# Designing an antibody Fv against an Enterobacter TUDOR domain protein

Our target is the hypervirulence associated protein TUDOR domain-containing protein from the Enterobacter cloacae complex.

Target sequence: MEFKKGDVVTWSSQAAGSWKTKTGVITEVWEYKKQTRYTVKVDPKEGSTAKPKFYYPRTSALQKVS

Starting Fv, numbered sequentially along each chain: VH: QVQLQQSGAEVKKPGSSVKVSCKASGGTFDDYVVSWVRQAPGQGLEWMGGIERALDITNYAQKFQGRVTITADESTSTAYMELSSLRSEDTAVYYCAQGETFDGFRYYWGKGTLVTVSS VL: SYVLTQPPSASGTPGQRVAISCSGSNSNLLYYDVHWYQQLPGAAPKLLIYSDDDRASGVPDRFSGSNSGTSASLAISRLQSEDEADYYCAAWHIRIFLWVFGGGTKVTVL

Folding the sequences together gives this model.
Amino acid sequence: MEFKKGDVVTWSSQAAGSWKTKTGVITEVWEYKKQTRYTVKVDPKEGSTAKPKFYYPRTSALQKVS
Amino acid sequence: QVQLQQSGAEVKKPGSSVKVSCKASGGTFDDYVVSWVRQAPGQGLEWMGGIERALDITNYAQKFQGRVTITADESTSTAYMELSSLRSEDTAVYYCAQGETFDGFRYYWGKGTLVTVSS
Amino acid sequence: SYVLTQPPSASGTPGQRVAISCSGSNSNLLYYDVHWYQQLPGAAPKLLIYSDDDRASGVPDRFSGSNSGTSASLAISRLQSEDEADYYCAAWHIRIFLWVFGGGTKVTVL
Repeated sequence: MEFKKGDVVTWSSQAAGSWKTKTGVITEVWEYKKQTRYTVKVDPKEGSTAKPKFYYPRTSALQKVS
Repeated sequence: QVQLQQSGAEVKKPGSSVKVSCKASGGTFDDYVVSWVRQAPGQGLEWMGGIERALDITNYAQKFQGRVTITADESTSTAYMELSSLRSEDTAVYYCAQGETFDGFRYYWGKGTLVTVSS
Repeated sequence: SYVLTQPPSASGTPGQRVAISCSGSNSNLLYYDVHWYQQLPGAAPKLLIYSDDDRASGVPDRFSGSNSGTSASLAISRLQSEDEADYYCAAWHIRIFLWVFGGGTKVTVL
């Protein structure tokens, strides 16, 4: 499965005994040890002073939203 | 829940090496980072290095580069840390910590292994 | 090399709020997730806060974390005697698989 910069993606992971689903935008495509990796940016809620969060989910966990 | 069992305490002479093991049991995580963190008496936590088990990726803190070797055996769910050319300042509790590589970075910690370096 | 800086100590009385800062080299925490660990005497570190502001399972809501991208903070509200411990911030950089700890902050409950 292949994605590109600008794609909106979603993925789920297990945290504290429950599944969490995240949605973000791919901002970077890079290679590591013959595997394509993606940087996914998740913006904070509107009005927040927190920084954006950057994630590096497994490619197999990603699903394109749009 | 993942449980980490570390090998027992060791007493070593300066100039020798030590190899500490960390066996994981219980849990179903697909990918793990195994990190080694030490704490000298009365001191803070110091990351030594880590390995991403599924990708066989290893990184060491610059302070330990050349003296530390971190390996993993996926068939036994065991990670190893070997520190060579031991000195008295290497006396510390050595912790393994295992967590998810790419999301939900929550490390499970072993109970620690005391390594004492004395002549 | 990348360094995290914490104050060596902090104190408060029961019921008060204590905050612990964590600063990265060049005031840069933008591409780092910050985690916070509590260490009671004689024990292994225990995760309190992960990914800047998410509480670990079983951690009371009086513990909170933040990361503005230039600095991070752990806040303990309604301070209790059992909160007396060492607290470490840690930063994880996944692309280079680098895990860095701050020097720790001893919290004293007066």

All the structures and effects on binding here come from computer prediction, and none from the laboratory.

## VL and the target's lysines

We begin in VL, changing tyrosine 50 to aspartate, aspartate 53 to tyrosine and aspartate 54 to proline. This mutant is expected to be a weaker binder than the starting design. VL Tyr50 had a hydrogen bond to target Lys20, and both aspartates formed salt bridges with target Lys53. Losing those charge pairs may matter, but the mutant cannot be placed reliably on the target.

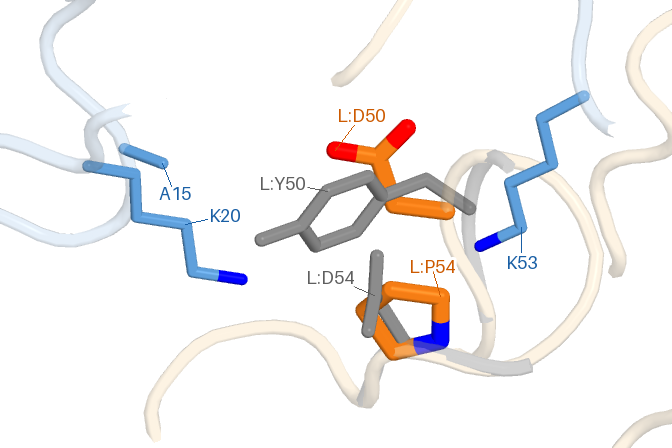
VL tyrosine 50 to aspartate and aspartate 54 to proline, overlaid on the earlier pose, with old side chains gray, new ones orange, and target Ala15, Lys20 and Lys53 blue. The close-ups each come from a single predicted structure, whose polar contacts are dashed; a bond that most other predictions lack is treated as absent in the text.

Next we take VH isoleucine 57 to leucine, VL leucine 30 to glutamate and VL aspartate 54 to glutamate. Again we expect a weaker binder. In the starting design, VH Ile57 rests against target Lys33, and VL Leu30 against target Lys51 and Phe54. The mutant's position is uncertain, so even though VL 54 stays acidic, we cannot tell whether its salt bridge survives.

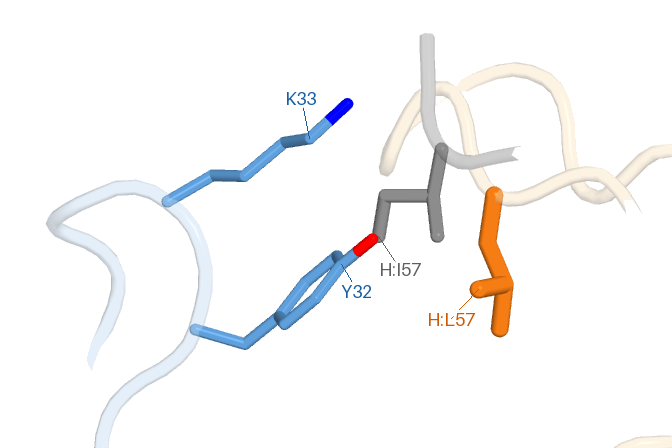
VH isoleucine 57 to leucine, beside target Tyr32 and Lys33.

Now consider VH glutamate 100 to leucine, VL tyrosine 32 to alanine and VL tyrosine 50 to glycine. Expected binding is about unchanged. The Fv shifts, and the backbone hydrogen bond at VL 32 moves from target Lys51 to Lys53. VL Gly50 gives up the bond to target Lys20, and VH Leu100 finds no lasting partner. Meanwhile VL Asp33 engages target Lys53 and Tyr55, perhaps offsetting the losses. We keep the starting design.

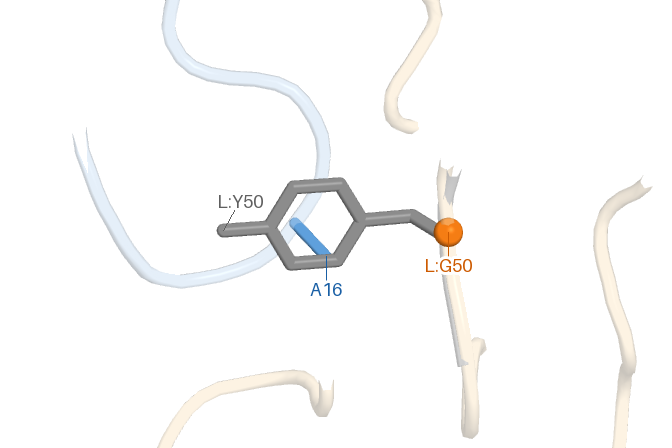
VL tyrosine 50 to glycine near target Ala16, with the old binder overlaid on the new pose.

## CDR-H3 and CDR-L1

What about VH aspartate 103 to tyrosine, with VL aspartate 33 to phenylalanine? The prediction is a weaker binder. VH Asp103 had a hydrogen bond to target Ser13, while VL Asp33 only grazed target Lys51 and Phe54. Rings may be too bulky at one or both sites, though without a dependable pose that remains a guess.

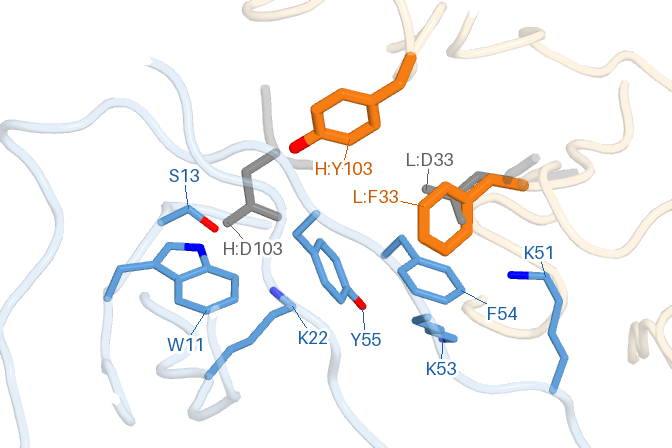
VH aspartate 103 to tyrosine and VL aspartate 33 to phenylalanine, overlaid on the earlier pose near target Ser13, Lys51 and Phe54.

This mutant combines VH aspartate 103 to arginine, VL leucine 30 to isoleucine and VL arginine 95 to leucine. It is expected to bind about as well as the start. The hydrogen bond to target Ser13 disappears, as does the salt bridge from VL 95 to target Glu28, and VL Ile30 only brushes the target. In possible compensation, VH Leu55 reaches target Tyr32 and Lys33, and VL Asp33 pairs with target Lys51. We set these changes aside.

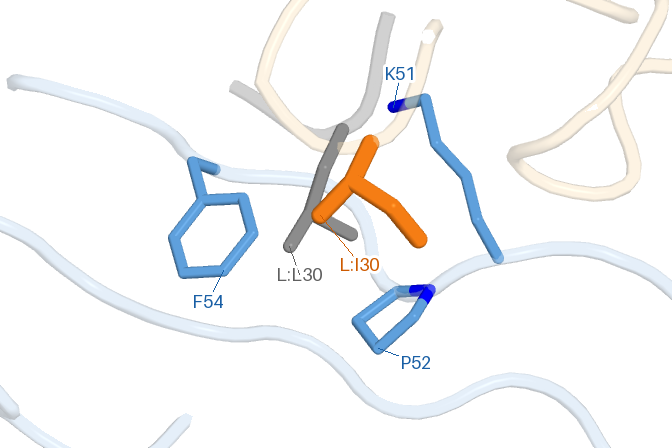
VL leucine 30 to isoleucine, beside target Lys51, Pro52 and Phe54.

Take VH aspartate 31 to isoleucine and VL aspartate 33 to asparagine. Here we expect a stronger binder, which becomes the best design so far. VH 31 loses its salt bridge with target Arg58, but VL Asn33 gains a hydrogen bond to the backbone of target Phe54. An amide can donate a hydrogen bond where a carboxylate cannot, which may explain the gain. VH Leu55 also settles against target Gln35, and VL Phe97 against target Trp30.

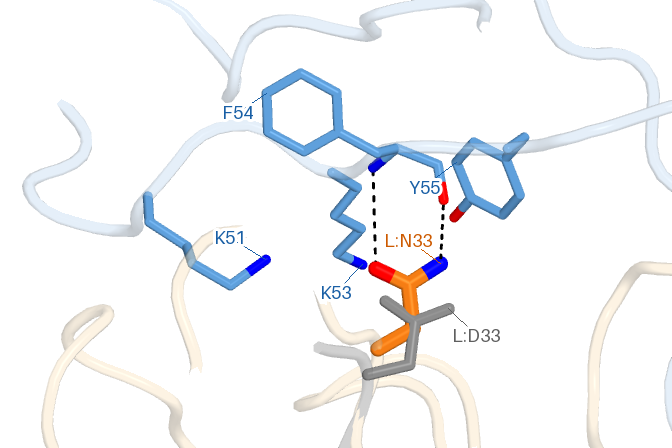
VL aspartate 33 to asparagine, among target Lys51, Lys53, Phe54 and Tyr55.

From there we change VH leucine 55 to asparagine, VH phenylalanine 105 to tyrosine and VL asparagine 33 back to aspartate. A much weaker binder is expected. These positions had contacted target Gln35, the Ala15 and Ala16 pair, and the Phe54 backbone, respectively. Added polarity could disturb all of them, but no trustworthy pose emerges to show which matters.

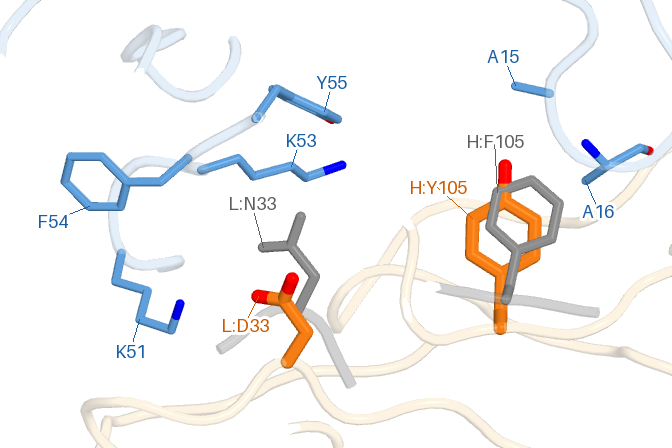
VH phenylalanine 105 to tyrosine and VL asparagine 33 to aspartate, with target Ala15, Ala16, Lys51 and Phe54.

We try VL asparagine 33 to aspartate again, now with VH tyrosine 107 to isoleucine. This is expected to be a weaker binder than the best design so far. The pose shifts, and VL Asp33 swaps the backbone bond for a salt bridge with target Lys51. VH Ile107 loses the tyrosine's contact with target Ala16 and Gly17, small residues that plausibly suit a flat ring. Either change could be responsible.

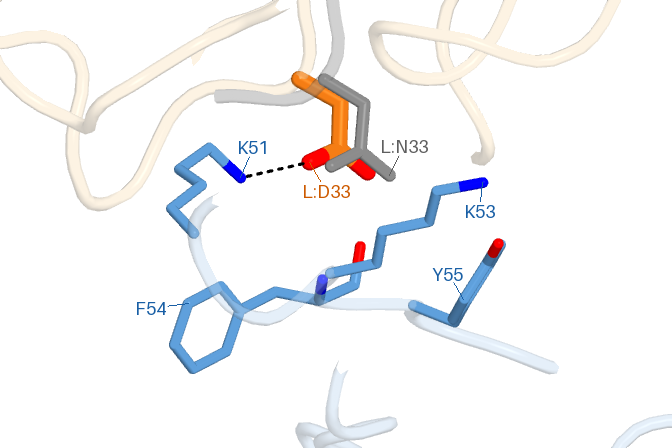
VL asparagine 33 to aspartate, with target Lys51, Lys53, Phe54 and Tyr55.

## Around target Arg37, Tyr56 and Arg58

Now we pair VH leucine 55 to tyrosine with VL leucine 30 to glutamate. The result is expected to be a stronger binder, and we carry both forward. VH Tyr55 keeps the contact with target Gln35 and extends to Arg37, whose flat, charged group can suit an aromatic neighbor. VL Glu30 loses the packing against target Lys51 but retains the backbone hydrogen bond. The same glutamate appeared earlier in a mutant predicted to be weaker, so its companions matter.

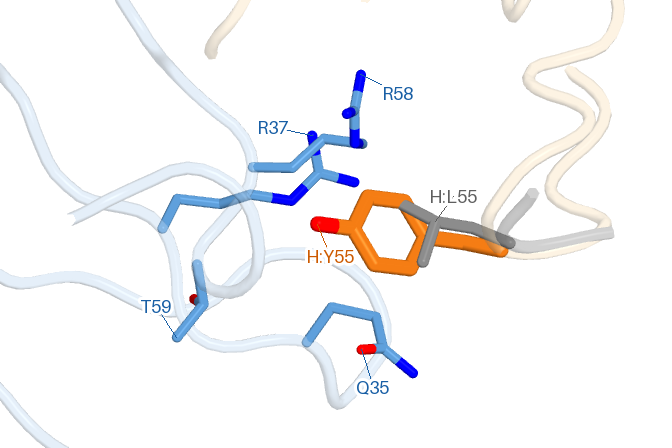
VH leucine 55 to tyrosine, near target Gln35, Arg37 and Arg58.

Next come VH alanine 54 to valine, VH phenylalanine 102 to methionine and VL aspartate 53 to tyrosine. We expect a far weaker binder than the best design so far. VH Met102 keeps target Tyr56 and reaches Arg58, but leaves Trp11, Ser13 and Pro57. VL Tyr53 merely leans on target Lys53 where there was a salt bridge, and VH Val54 makes no consistent contact. Both the lost packing and the lost charge pair are plausible causes.

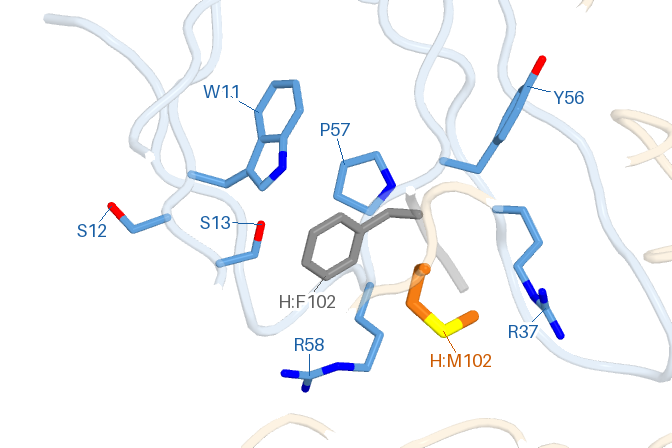
VH phenylalanine 102 to methionine, with target Trp11, Ser13, Tyr56, Pro57 and Arg58.

Another mutant has VH isoleucine 31 back to aspartate, VH phenylalanine 102 to valine and VL arginine 95 to lysine. It is expected to be a stronger binder and becomes the best design so far. VH Asp31 regains contact with target Arg58. VH Val102 still fits against target Trp11, Tyr56 and Pro57, suggesting that this patch does not require a ring. VL Lys95 preserves the contacts with target Glu28 and Trp30. We cannot divide the credit among them.

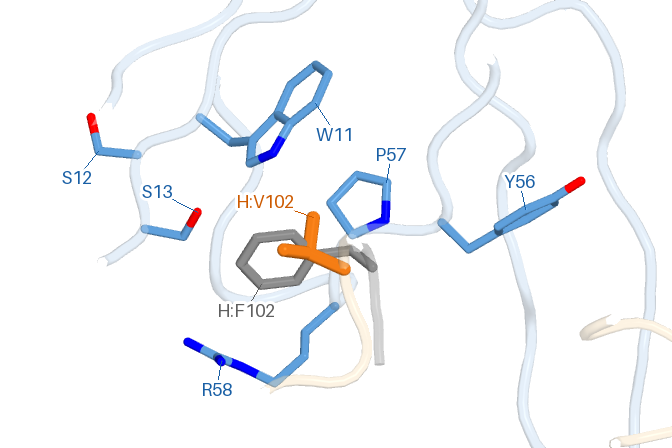
VH phenylalanine 102 to valine, against target Trp11, Tyr56 and Pro57.

## CDR-L3 and CDR-H2

We move to VH threonine 101 to valine, VL isoleucine 94 to alanine and VL isoleucine 96 to leucine. A stronger binder is expected, so all three stay. VL Ala94 touches target Trp30 and Tyr56, as isoleucine did, while the other two positions remain peripheral. VH Ile57 gains contact with target Tyr32 as VH Asn59 loses it, and VH Tyr55 leaves target Arg37. These contacts do not clearly explain the improvement.

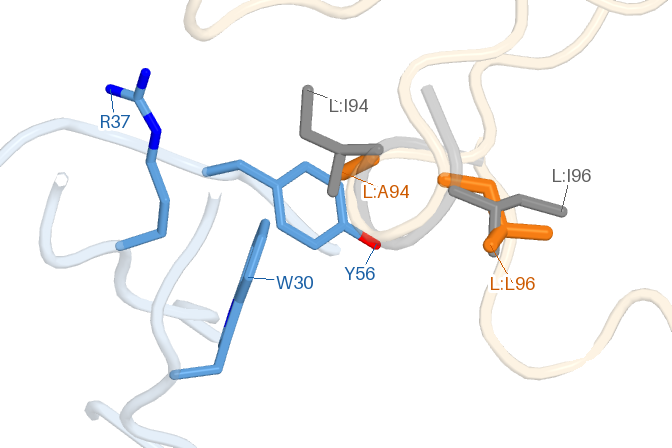
VL isoleucine 94 to alanine and isoleucine 96 to leucine, near target Trp30, Arg37 and Tyr56.

With VH aspartate 30 to arginine and VH alanine 54 to isoleucine, expected binding is essentially level. VH 30 has no stable target contact in either form. The larger VH Ile54 reaches target Arg58, and VH Asp103 bonds to target Ser13, but these additions bring no clear benefit. Neither change is kept.

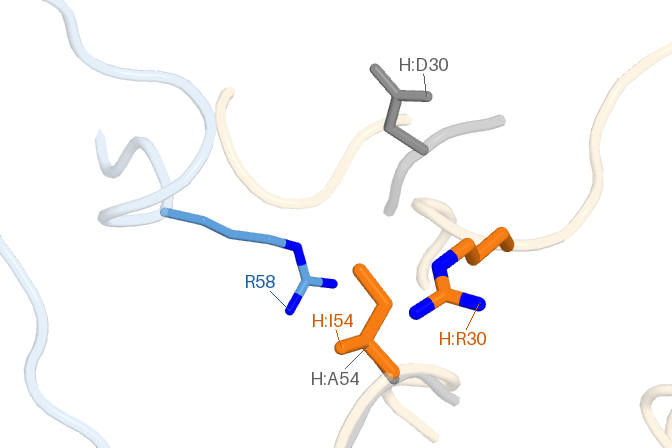
VH aspartate 30 to arginine and alanine 54 to isoleucine near target Arg58, with the old binder overlaid on the new pose.

How about VH arginine 53 to isoleucine and VH isoleucine 57 to threonine? We expect neither a stronger nor a weaker binder, and leave them out. VH 53 does not engage the target before or after. VH Thr57 holds on to target Lys33 while dropping Tyr32 and Gln35, so this site appears to tolerate a smaller side chain.

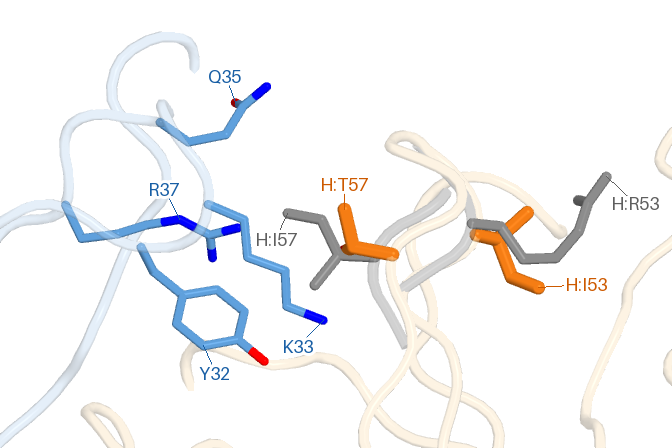
VH isoleucine 57 to threonine and arginine 53 to isoleucine, with target Tyr32, Lys33 and Gln35.

We repeat VH arginine 53 to isoleucine and isoleucine 57 to threonine, adding VL tryptophan 92 to tyrosine. Expected binding again matches the best design so far, which stays in place. VH Thr57 now touches target Tyr32 and Lys33 and hydrogen bonds to Gln35. VL Tyr92 lies against target Tyr56 as tryptophan did, so either ring seems adequate.

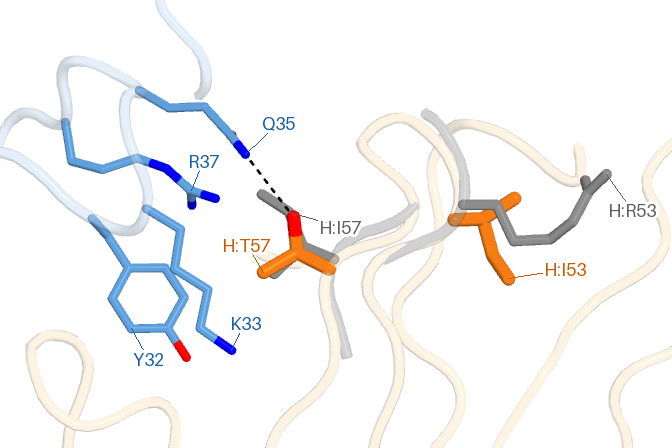
VH isoleucine 57 to threonine and arginine 53 to isoleucine, beside target Tyr32, Lys33, Gln35 and Arg37.

## The whole interface

The best design overall is the mutant that introduced VL Ala94. It differs from the start by Tyr55, Val101 and Val102 in VH, and Glu30, Asn33, Ala94, Lys95 and Leu96 in VL. Its interface is predicted with confidence, and it is expected to be a much stronger binder than the start.

Final sequence: VH: QVQLQQSGAEVKKPGSSVKVSCKASGGTFDDYVVSWVRQAPGQGLEWMGGIERAYDITNYAQKFQGRVTITADESTSTAYMELSSLRSEDTAVYYCAQGEVVDGFRYYWGKGTLVTVSS VL: SYVLTQPPSASGTPGQRVAISCSGSNSNLEYYNVHWYQQLPGAAPKLLIYSDDDRASGVPDRFSGSNSGTSASLAISRLQSEDEADYYCAAWHAKLFLWVFGGGTKVTVL

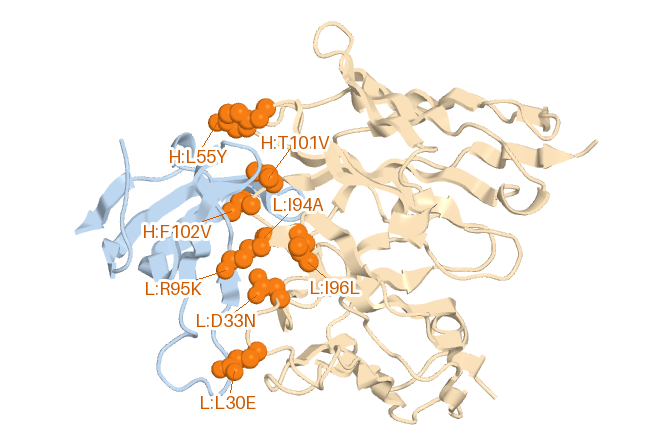
The final complex, with the target pale blue, the binder pale orange, and side chains that differ from the start as orange spheres.

So what does this target want? The predictions favor complementary charges: aspartates at VL 52, 53 and 54 for target Lys51 and Lys53, and VH Asp31 and Glu52 for target Arg58 and Arg37. They also favor a neutral amide at VL 33 for the target Phe54 backbone. VL Lys95 pairs with target Glu28, although one mutant does without that bridge at no clear cost.

Around target Trp11, Trp30, Tyr56 and Pro57, the predictions favor compact nonpolar residues, VH Val102 and VL Ala94, beside a ring at VL 92. They favor rings at VH 105 and 107 over target Ala15 to Gly17, and tyrosine at VH 55 against target Gln35.

The changes to avoid are tyrosine at VL 53, methionine at VH 102, and phenylalanine or a return to aspartate at VL 33. Each appears only in mutants predicted to be weaker, though always alongside other changes that may share the blame.